Client: Which surface of the target, a Pseudomonas DUF2591 domain-containing protein, does this antibody Fv cover?

Target: MSVVEVELRDLEGWALGWAVAQVLGVEVKLSAPHNGTYWRVALASTGYAYRPSTDWNQGGPLMDKYAKCFGMVTDSEPPKFRAFAHDAGPVGFCRIAGGSTILEAFCRALVRLHRGDVVLVPEVLVKPVEVAANAARPV

Starting binder: VH: QITLKESGPTLVKPTQTLTLTCTFSGFSLRSSGVDASWIRQPPGKALEWLALIIQGNYKANNPSLKSRLTVTKDTSKNQVVLTMTNMDPVDTATYYCARALRYGAFDYWGQGTLVTVSS VL: DIQMTQSPSSLSTSVGDRVTITCRASQGIKSYLAWYQQKPGKAPKLLIYEASRLQSGVASRFSGSGSGTDFTFTISSLQPEDVATYFCQQARASGRTFGQGTKLEIK

Backbone model:
Amino acid sequence: MSVVEVELRDLEGWALGWAVAQVLGVEVKLSAPHNGTYWRVALASTGYAYRPSTDWNQGGPLMDKYAKCFGMVTDSEPPKFRAFAHDAGPVGFCRIAGGSTILEAFCRALVRLHRGDVVLVPEVLVKPVEVAANAARPV
Amino acid sequence: QITLKESGPTLVKPTQTLTLTCTFSGFSLRSSGVDASWIRQPPGKALEWLALIIQGNYKANNPSLKSRLTVTKDTSKNQVVLTMTNMDPVDTATYYCARALRYGAFDYWGQGTLVTVSS
Amino acid sequence: DIQMTQSPSSLSTSVGDRVTITCRASQGIKSYLAWYQQKPGKAPKLLIYEASRLQSGVASRFSGSGSGTDFTFTISSLQPEDVATYFCQQARASGRTFGQGTKLEIK
């Protein structure tokens, strides 16, 4: 499976979820596109989608464990979010990141803490799969 | 105490395939945020990164060597294996395995194994 | 590939002196740079990561600074046990690259 480098600030969606899984040692698999969809990330144990940056049931417990603080930044429209993640170690090593949501900002901060600003992700999670669905309508 | 140890042949002939094994002790390859890497150093020359293997068997190989390299992880044995095909005398080097945790730096290294490629 | 160029290639100085080694990247690497010490016949030892952070168990006389393309490694007061070759390494790209090394000797 080919991997590509992605800047952290561009890391989102399934690719961000995959990166969080790698950082946390959560075993995941890639689900092949079906019916014109994209490659997705699933828990290897259950097959359920793994999306901690958009699913509060998955991201919320991670924030409870690793978030140091987070907040809204209101100097833009729409407003953005920033979050600090820490490694819970004795030194309290931490990193900040931004995002369009609290979960996205936190997940990016967690990935930055462990990987830095450039992350290896499967290429299929970054580049769209050619759509095989019914013909798209013109404008 | 975390230690890494390389094992495998020290002499191979040109065109043969090299297989090296790195065994981790005092640390689990299942641990989060941990990458394993292979790096080589030709005698008197700079270090050259070969490959990185991360959780889930995803890999990054040195682009100049990627067709020749295979890296696998066996977490049950706490081992990482490098396979390098079509060896040539220019591949003579000390081969190290290393652990990477943060910011792509290698915090623990094996002692290295010198691999000589000659007829 | 991101090329790493070290200067000087060798250095001879006295015990107690301040040692400065520089490393230049061919393109911006932010602070994703590490410094290693390697003694003959031994594996490299990580001294500095993220340009300026001291690895655990490393003496405080070692330090690093810089960002972007220009980086500096300093030994504040050279000790006899510091005779070694020192390498920088970029970690911005997955294709990790190392500097050619600086051989440090005592006069």

Consultant: It covers strands bearing target Val3, Glu5, Val118 and Leu120, helical residues including Trp18 and Arg115, and a charged patch around Asp87 and Arg95. Numbering is sequential along each chain. All structures and outcomes here are computed, not measured in an assay.

Client: How is binding affected by heavy-chain Tyr103 to Asp?

Consultant: Negatively, by prediction. The tyrosine hydrogen-bonds to target Arg95 and rests against Gly116, while the mutant has no reliable pose. A short acid probably cannot replace the ring's reach.

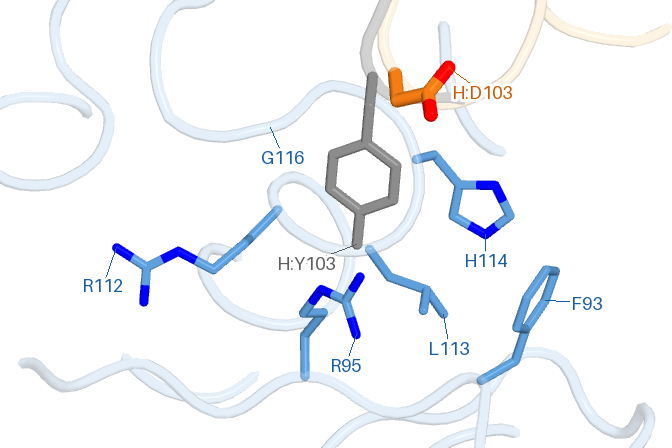
Heavy-chain Tyr103 to Asp near target Arg95 and Gly116, with the old side chain gray, the new orange and target residues blue. Here and below, any dashes link polar atoms that lie close in one sampled model; the text goes by what most predictions agree on, which may be fewer bonds.

Client: Does heavy-chain Ala60 to Asn favour binding or disfavour it?

Consultant: Neither, the predictions suggest. Alanine grazes target Val3 and asparagine meets it more fully, to no evident benefit. The start remains the incumbent, our best design so far.

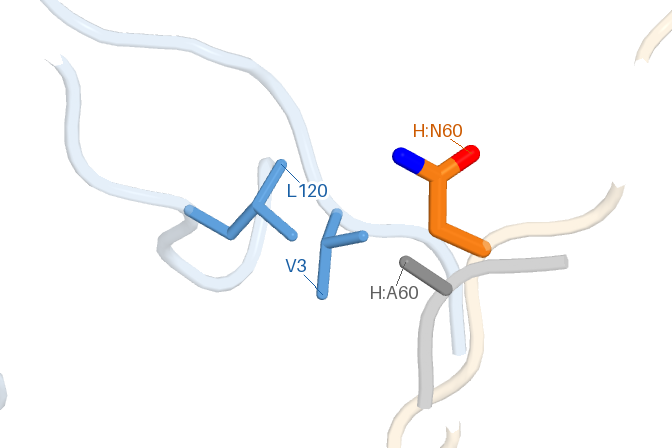
Heavy-chain Ala60 to Asn near target Val3 and Leu120.

Client: Estimate whether heavy-chain Arg102 to Gln improves, impairs or maintains binding.

Consultant: It likely impairs predicted binding. Arginine forms a salt bridge with target Asp87 and lies against Phe93. The mutant cannot be placed confidently, perhaps because neutral glutamine forfeits that charge pair.

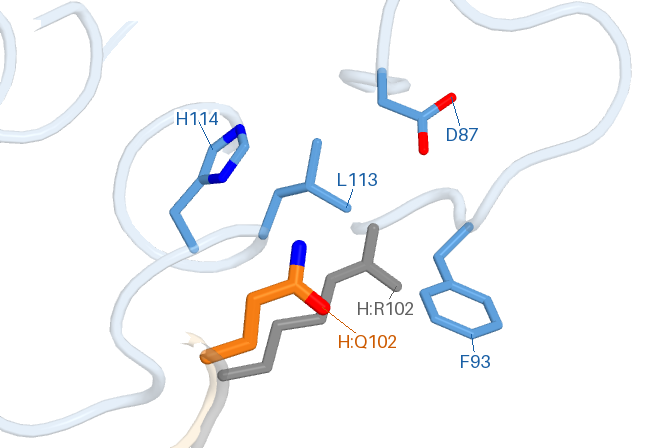
Heavy-chain Arg102 to Gln near target Asp87 and Phe93.

Client: Could light-chain Ala93 to Pro give a tighter hold?

Consultant: Yes, a far tighter predicted hold, making this the incumbent. Alanine only brushes target Glu5, whereas proline settles against Val118 and Leu120. The heavy chain gains hydrogen bonds involving target Arg112 and Arg115, though salt bridges to Arg115 and Asp117 disappear. Proline plausibly stiffens its loop while covering nonpolar surface.

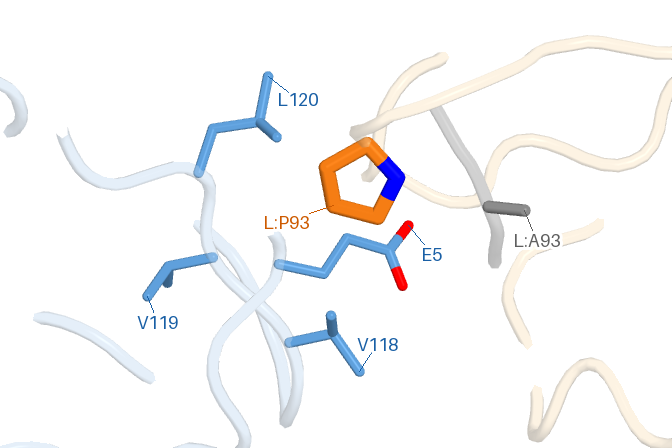
Light-chain Ala93 to Pro near target Val118 and Leu120, with the old binder laid onto the new pose.

Client: How does light-chain Pro93 to Leu fare against the incumbent?

Consultant: Far worse, as modelled. Leucine contacts target Glu5 instead of Val118 and Leu120, so being hydrophobic seems insufficient here.

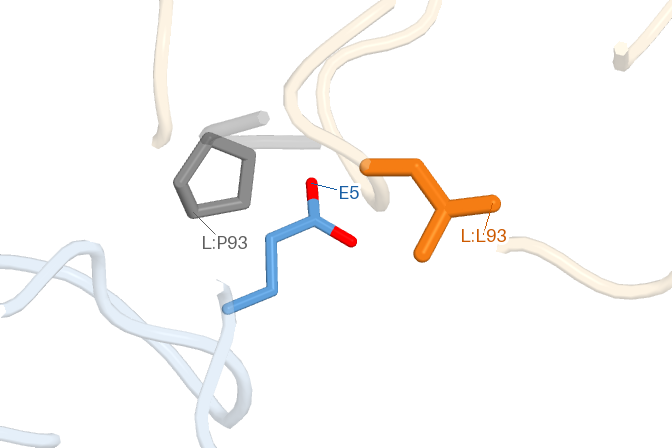
Light-chain Pro93 to Leu near target Glu5, with the old binder laid onto the new pose.

Client: How does light-chain Pro93 to Glu affect binding?

Consultant: Very negatively, by prediction. Proline's packing gives way to an uncertain pose. With alanine and leucine also trailing, the compact, rigid ring looks important.

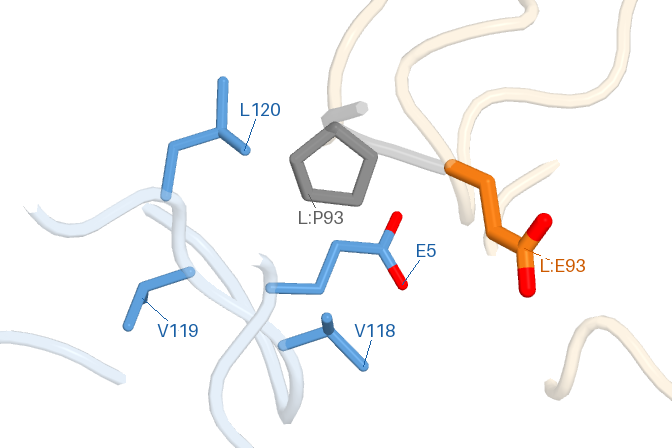
Light-chain Pro93 to Glu, laid onto the earlier pose near target Glu5 and Val118.

Client: Does heavy-chain Leu101 to Ile favour binding?

Consultant: Predicted binding hardly moves, so leucine stays. Its backbone hydrogen bond to target Arg115 goes, and isoleucine makes no lasting contact. Heavy-chain Arg102 gains contact with target His114, possibly compensating.

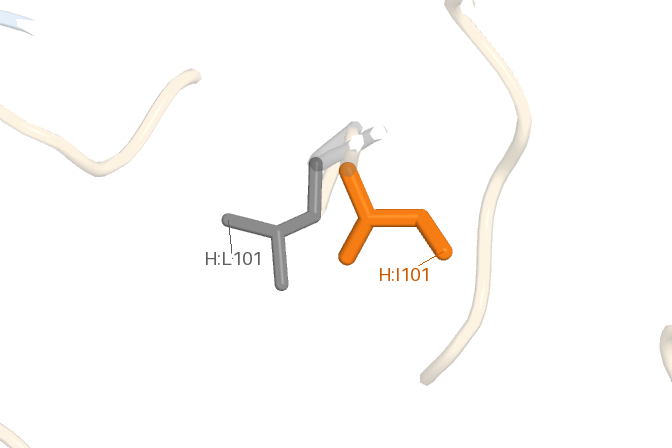
Heavy-chain Leu101 to Ile, with no target residue close enough to draw.

Client: What is your estimate for light-chain Tyr32 to Leu?

Consultant: It is expected to impair binding. Both touch target Val118, but tyrosine also hydrogen-bonds to the backbone of Arg115, Asp117 and Val118. Leucine's side chain has no polar group for that job.

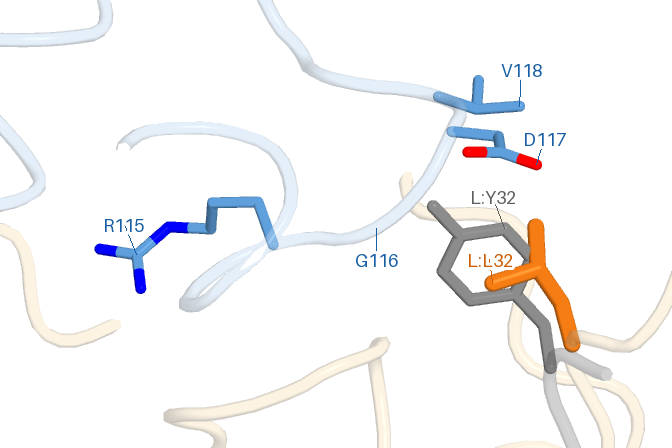
Light-chain Tyr32 to Leu near target Arg115, Asp117 and Val118.

Client: Could heavy-chain Gly56 to Leu tighten the hold?

Consultant: Yes, the modelled hold tightens, and the mutation is kept. Glycine has no stable contact, while leucine reaches target Lys29 and Leu30, apparently covering unused surface. Salt bridges also form from heavy-chain Arg30 and Asp35 to target Glu27 and Arg115, respectively.

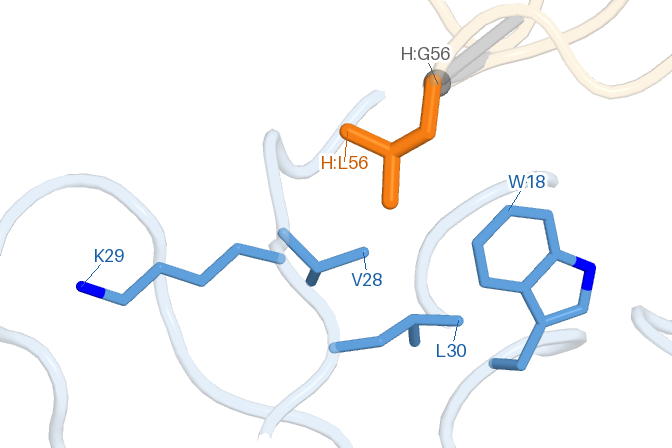
Heavy-chain Gly56 to Leu near target Lys29 and Leu30.

Client: How does heavy-chain Leu56 to His with light-chain Arg92 to Asp fare?

Consultant: Far worse in the predictions, with no dependable pose. The leucine packs against target Lys29 and Leu30, and the arginine pairs with target Glu5. Aspartate might repel that acid, but neither mutation can be blamed alone.

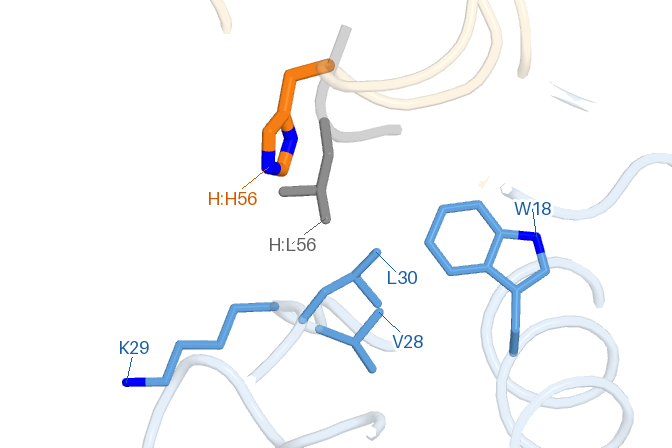
Heavy-chain Leu56 to His, laid onto the earlier pose near target Lys29 and Leu30.

Client: How is binding affected by light-chain Ser94 to Lys?

Consultant: As computed, it isn't, really, so serine stays. Lysine keeps the backbone hydrogen bond to target Glu5 but trades the side-chain one for a bond to Val3's backbone and contact with Leu120, seemingly an even exchange.

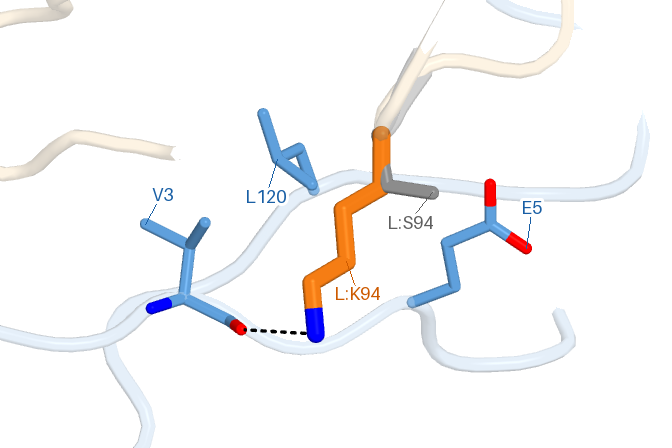
Light-chain Ser94 to Lys near target Val3, Glu5 and Leu120.

Client: Does heavy-chain Tyr58 to Leu favour binding or disfavour it?

Consultant: It favours predicted binding and joins the incumbent. Leucine retains target Met1, Val3 and Pro122, and exchanges Leu30 for Trp18. The smaller side chain may fit this hydrophobic patch more snugly.

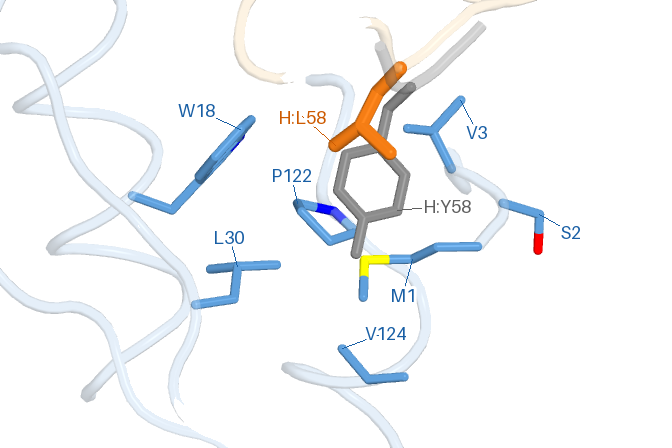
Heavy-chain Tyr58 to Leu near target Val3, Trp18 and Pro122.

Client: Would heavy-chain Leu58 to Ile improve, impair or maintain binding?

Consultant: Likely impair it, by prediction. Isoleucine touches the same target residues, so local contacts don't explain this. Branching nearer the backbone may matter, as may the lost salt bridge between heavy-chain Asp35 and target Arg115.

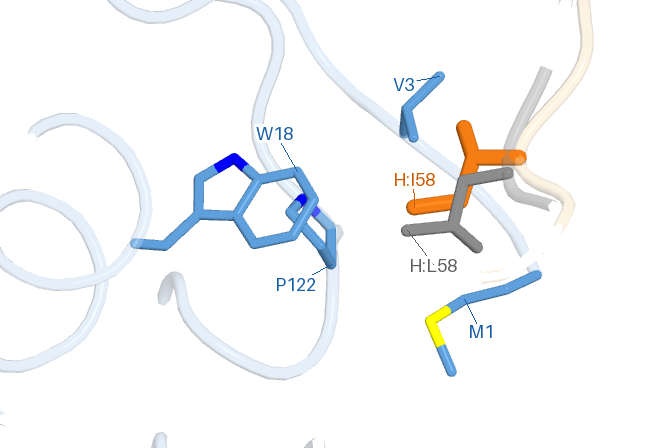
Heavy-chain Leu58 to Ile near target Met1, Val3, Trp18 and Pro122.

Client: Could heavy-chain Gln55 to Ser give a tighter hold?

Consultant: No, a looser one is predicted. Glutamine hydrogen-bonds to the backbone of target Val26 and Val28 and lies against Glu27. Serine, probably too short for that, bonds to target Gln22 instead. Heavy-chain Arg30 also loses its salt bridge.

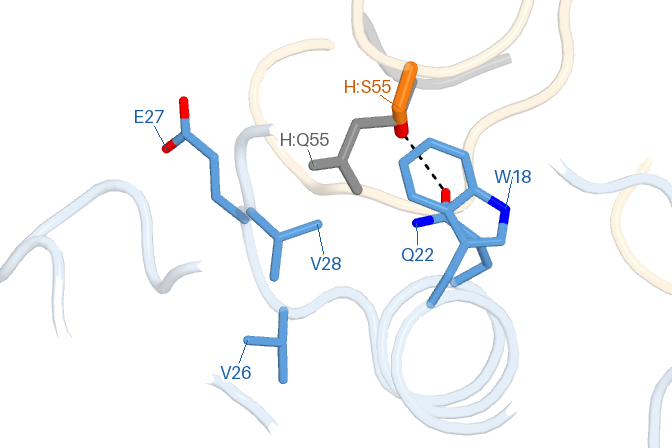
Heavy-chain Gln55 to Ser near target Gln22, Val26 and Val28.

Client: How does heavy-chain Gly33 to Asp with light-chain Pro93 to Trp fare?

Consultant: Far worse, as modelled, and its placement is uncertain. Glycine's backbone bonds to target Arg115, and proline covers target Val118 through Leu120. Either larger residue might crowd the interface, but their effects aren't separated.

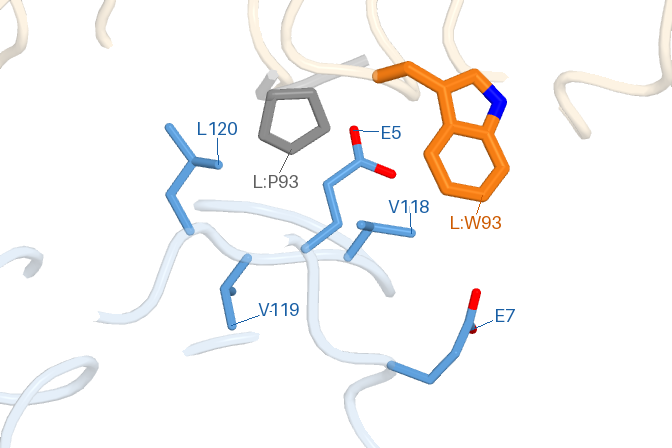
Light-chain Pro93 to Trp, laid onto the earlier pose near target Val118 and Leu120.

Client: How is binding affected by heavy-chain Ala60 to Val with heavy-chain Gly104 to Tyr?

Consultant: Positively, by prediction, and both carry forward. Neither original residue holds a consistent contact. Valine just skims target Val3 and Leu120, while tyrosine lies against target Arg115 and hydrogen-bonds to Val118's backbone. Tyrosine makes the fuller contact, but no mutant isolates its contribution.

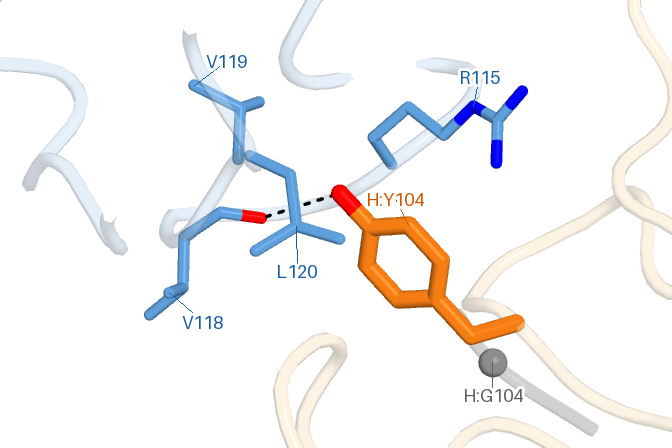
Heavy-chain Gly104 to Tyr near target Arg115 and Val118.

Client: Does heavy-chain Val60 to Met with light-chain Arg92 to Tyr favour binding or disfavour it?

Consultant: It strongly disfavours predicted binding. Methionine meets target Leu120 more fully, while tyrosine replaces the salt bridge to target Glu5 with a hydrogen bond to Glu7 and contact with Val118. The bridge from heavy-chain Arg30 to target Glu27 also goes. Lost charge pairing may contribute, but either mutation could be responsible.

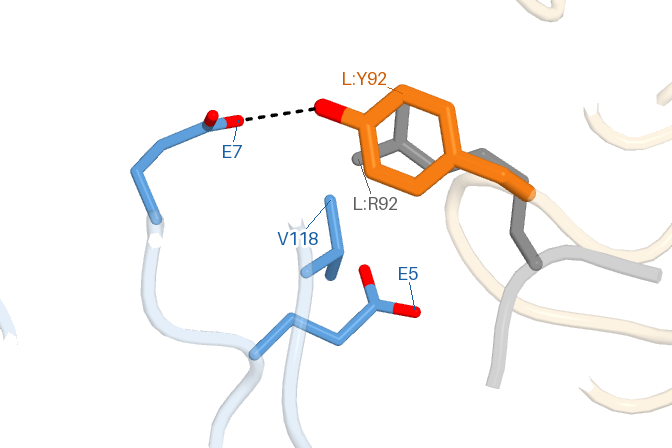
Light-chain Arg92 to Tyr near target Glu5, Glu7 and Val118.

Client: Which design comes out best overall?

Consultant: The one with light-chain Pro93 and heavy-chain Leu56, Leu58, Val60 and Tyr104, predicted to bind far better than the start.

Its sequence: VH: QITLKESGPTLVKPTQTLTLTCTFSGFSLRSSGVDASWIRQPPGKALEWLALIIQLNLKVNNPSLKSRLTVTKDTSKNQVVLTMTNMDPVDTATYYCARALRYYAFDYWGQGTLVTVSS VL: DIQMTQSPSSLSTSVGDRVTITCRASQGIKSYLAWYQQKPGKAPKLLIYEASRLQSGVASRFSGSGSGTDFTFTISSLQPEDVATYFCQQARPSGRTFGQGTKLEIK

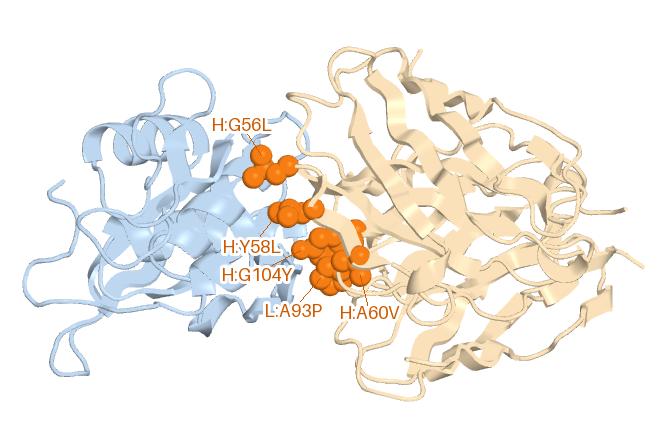
The final complex, with the target pale blue, the binder pale orange and side chains differing from the start as orange spheres.

Client: What does this target want from a binder?

Consultant: The predictions favour closely fitted nonpolar residues: proline at light-chain 93 over target Val118 and Leu120, and leucines at heavy-chain 56 and 58 around target Trp18. They also favour polar side chains with reach, with light-chain Tyr32 and heavy-chain Gln55 bonding to the target's backbone, and heavy-chain Arg102 and Tyr103 meeting target Asp87 and Arg95. Support for heavy-chain Gly33, Val60 and Tyr104, and for light-chain Arg92, comes only from paired mutations.

They argue against replacing that proline, shortening those polar side chains, or assuming isoleucine can stand in for heavy-chain Leu58.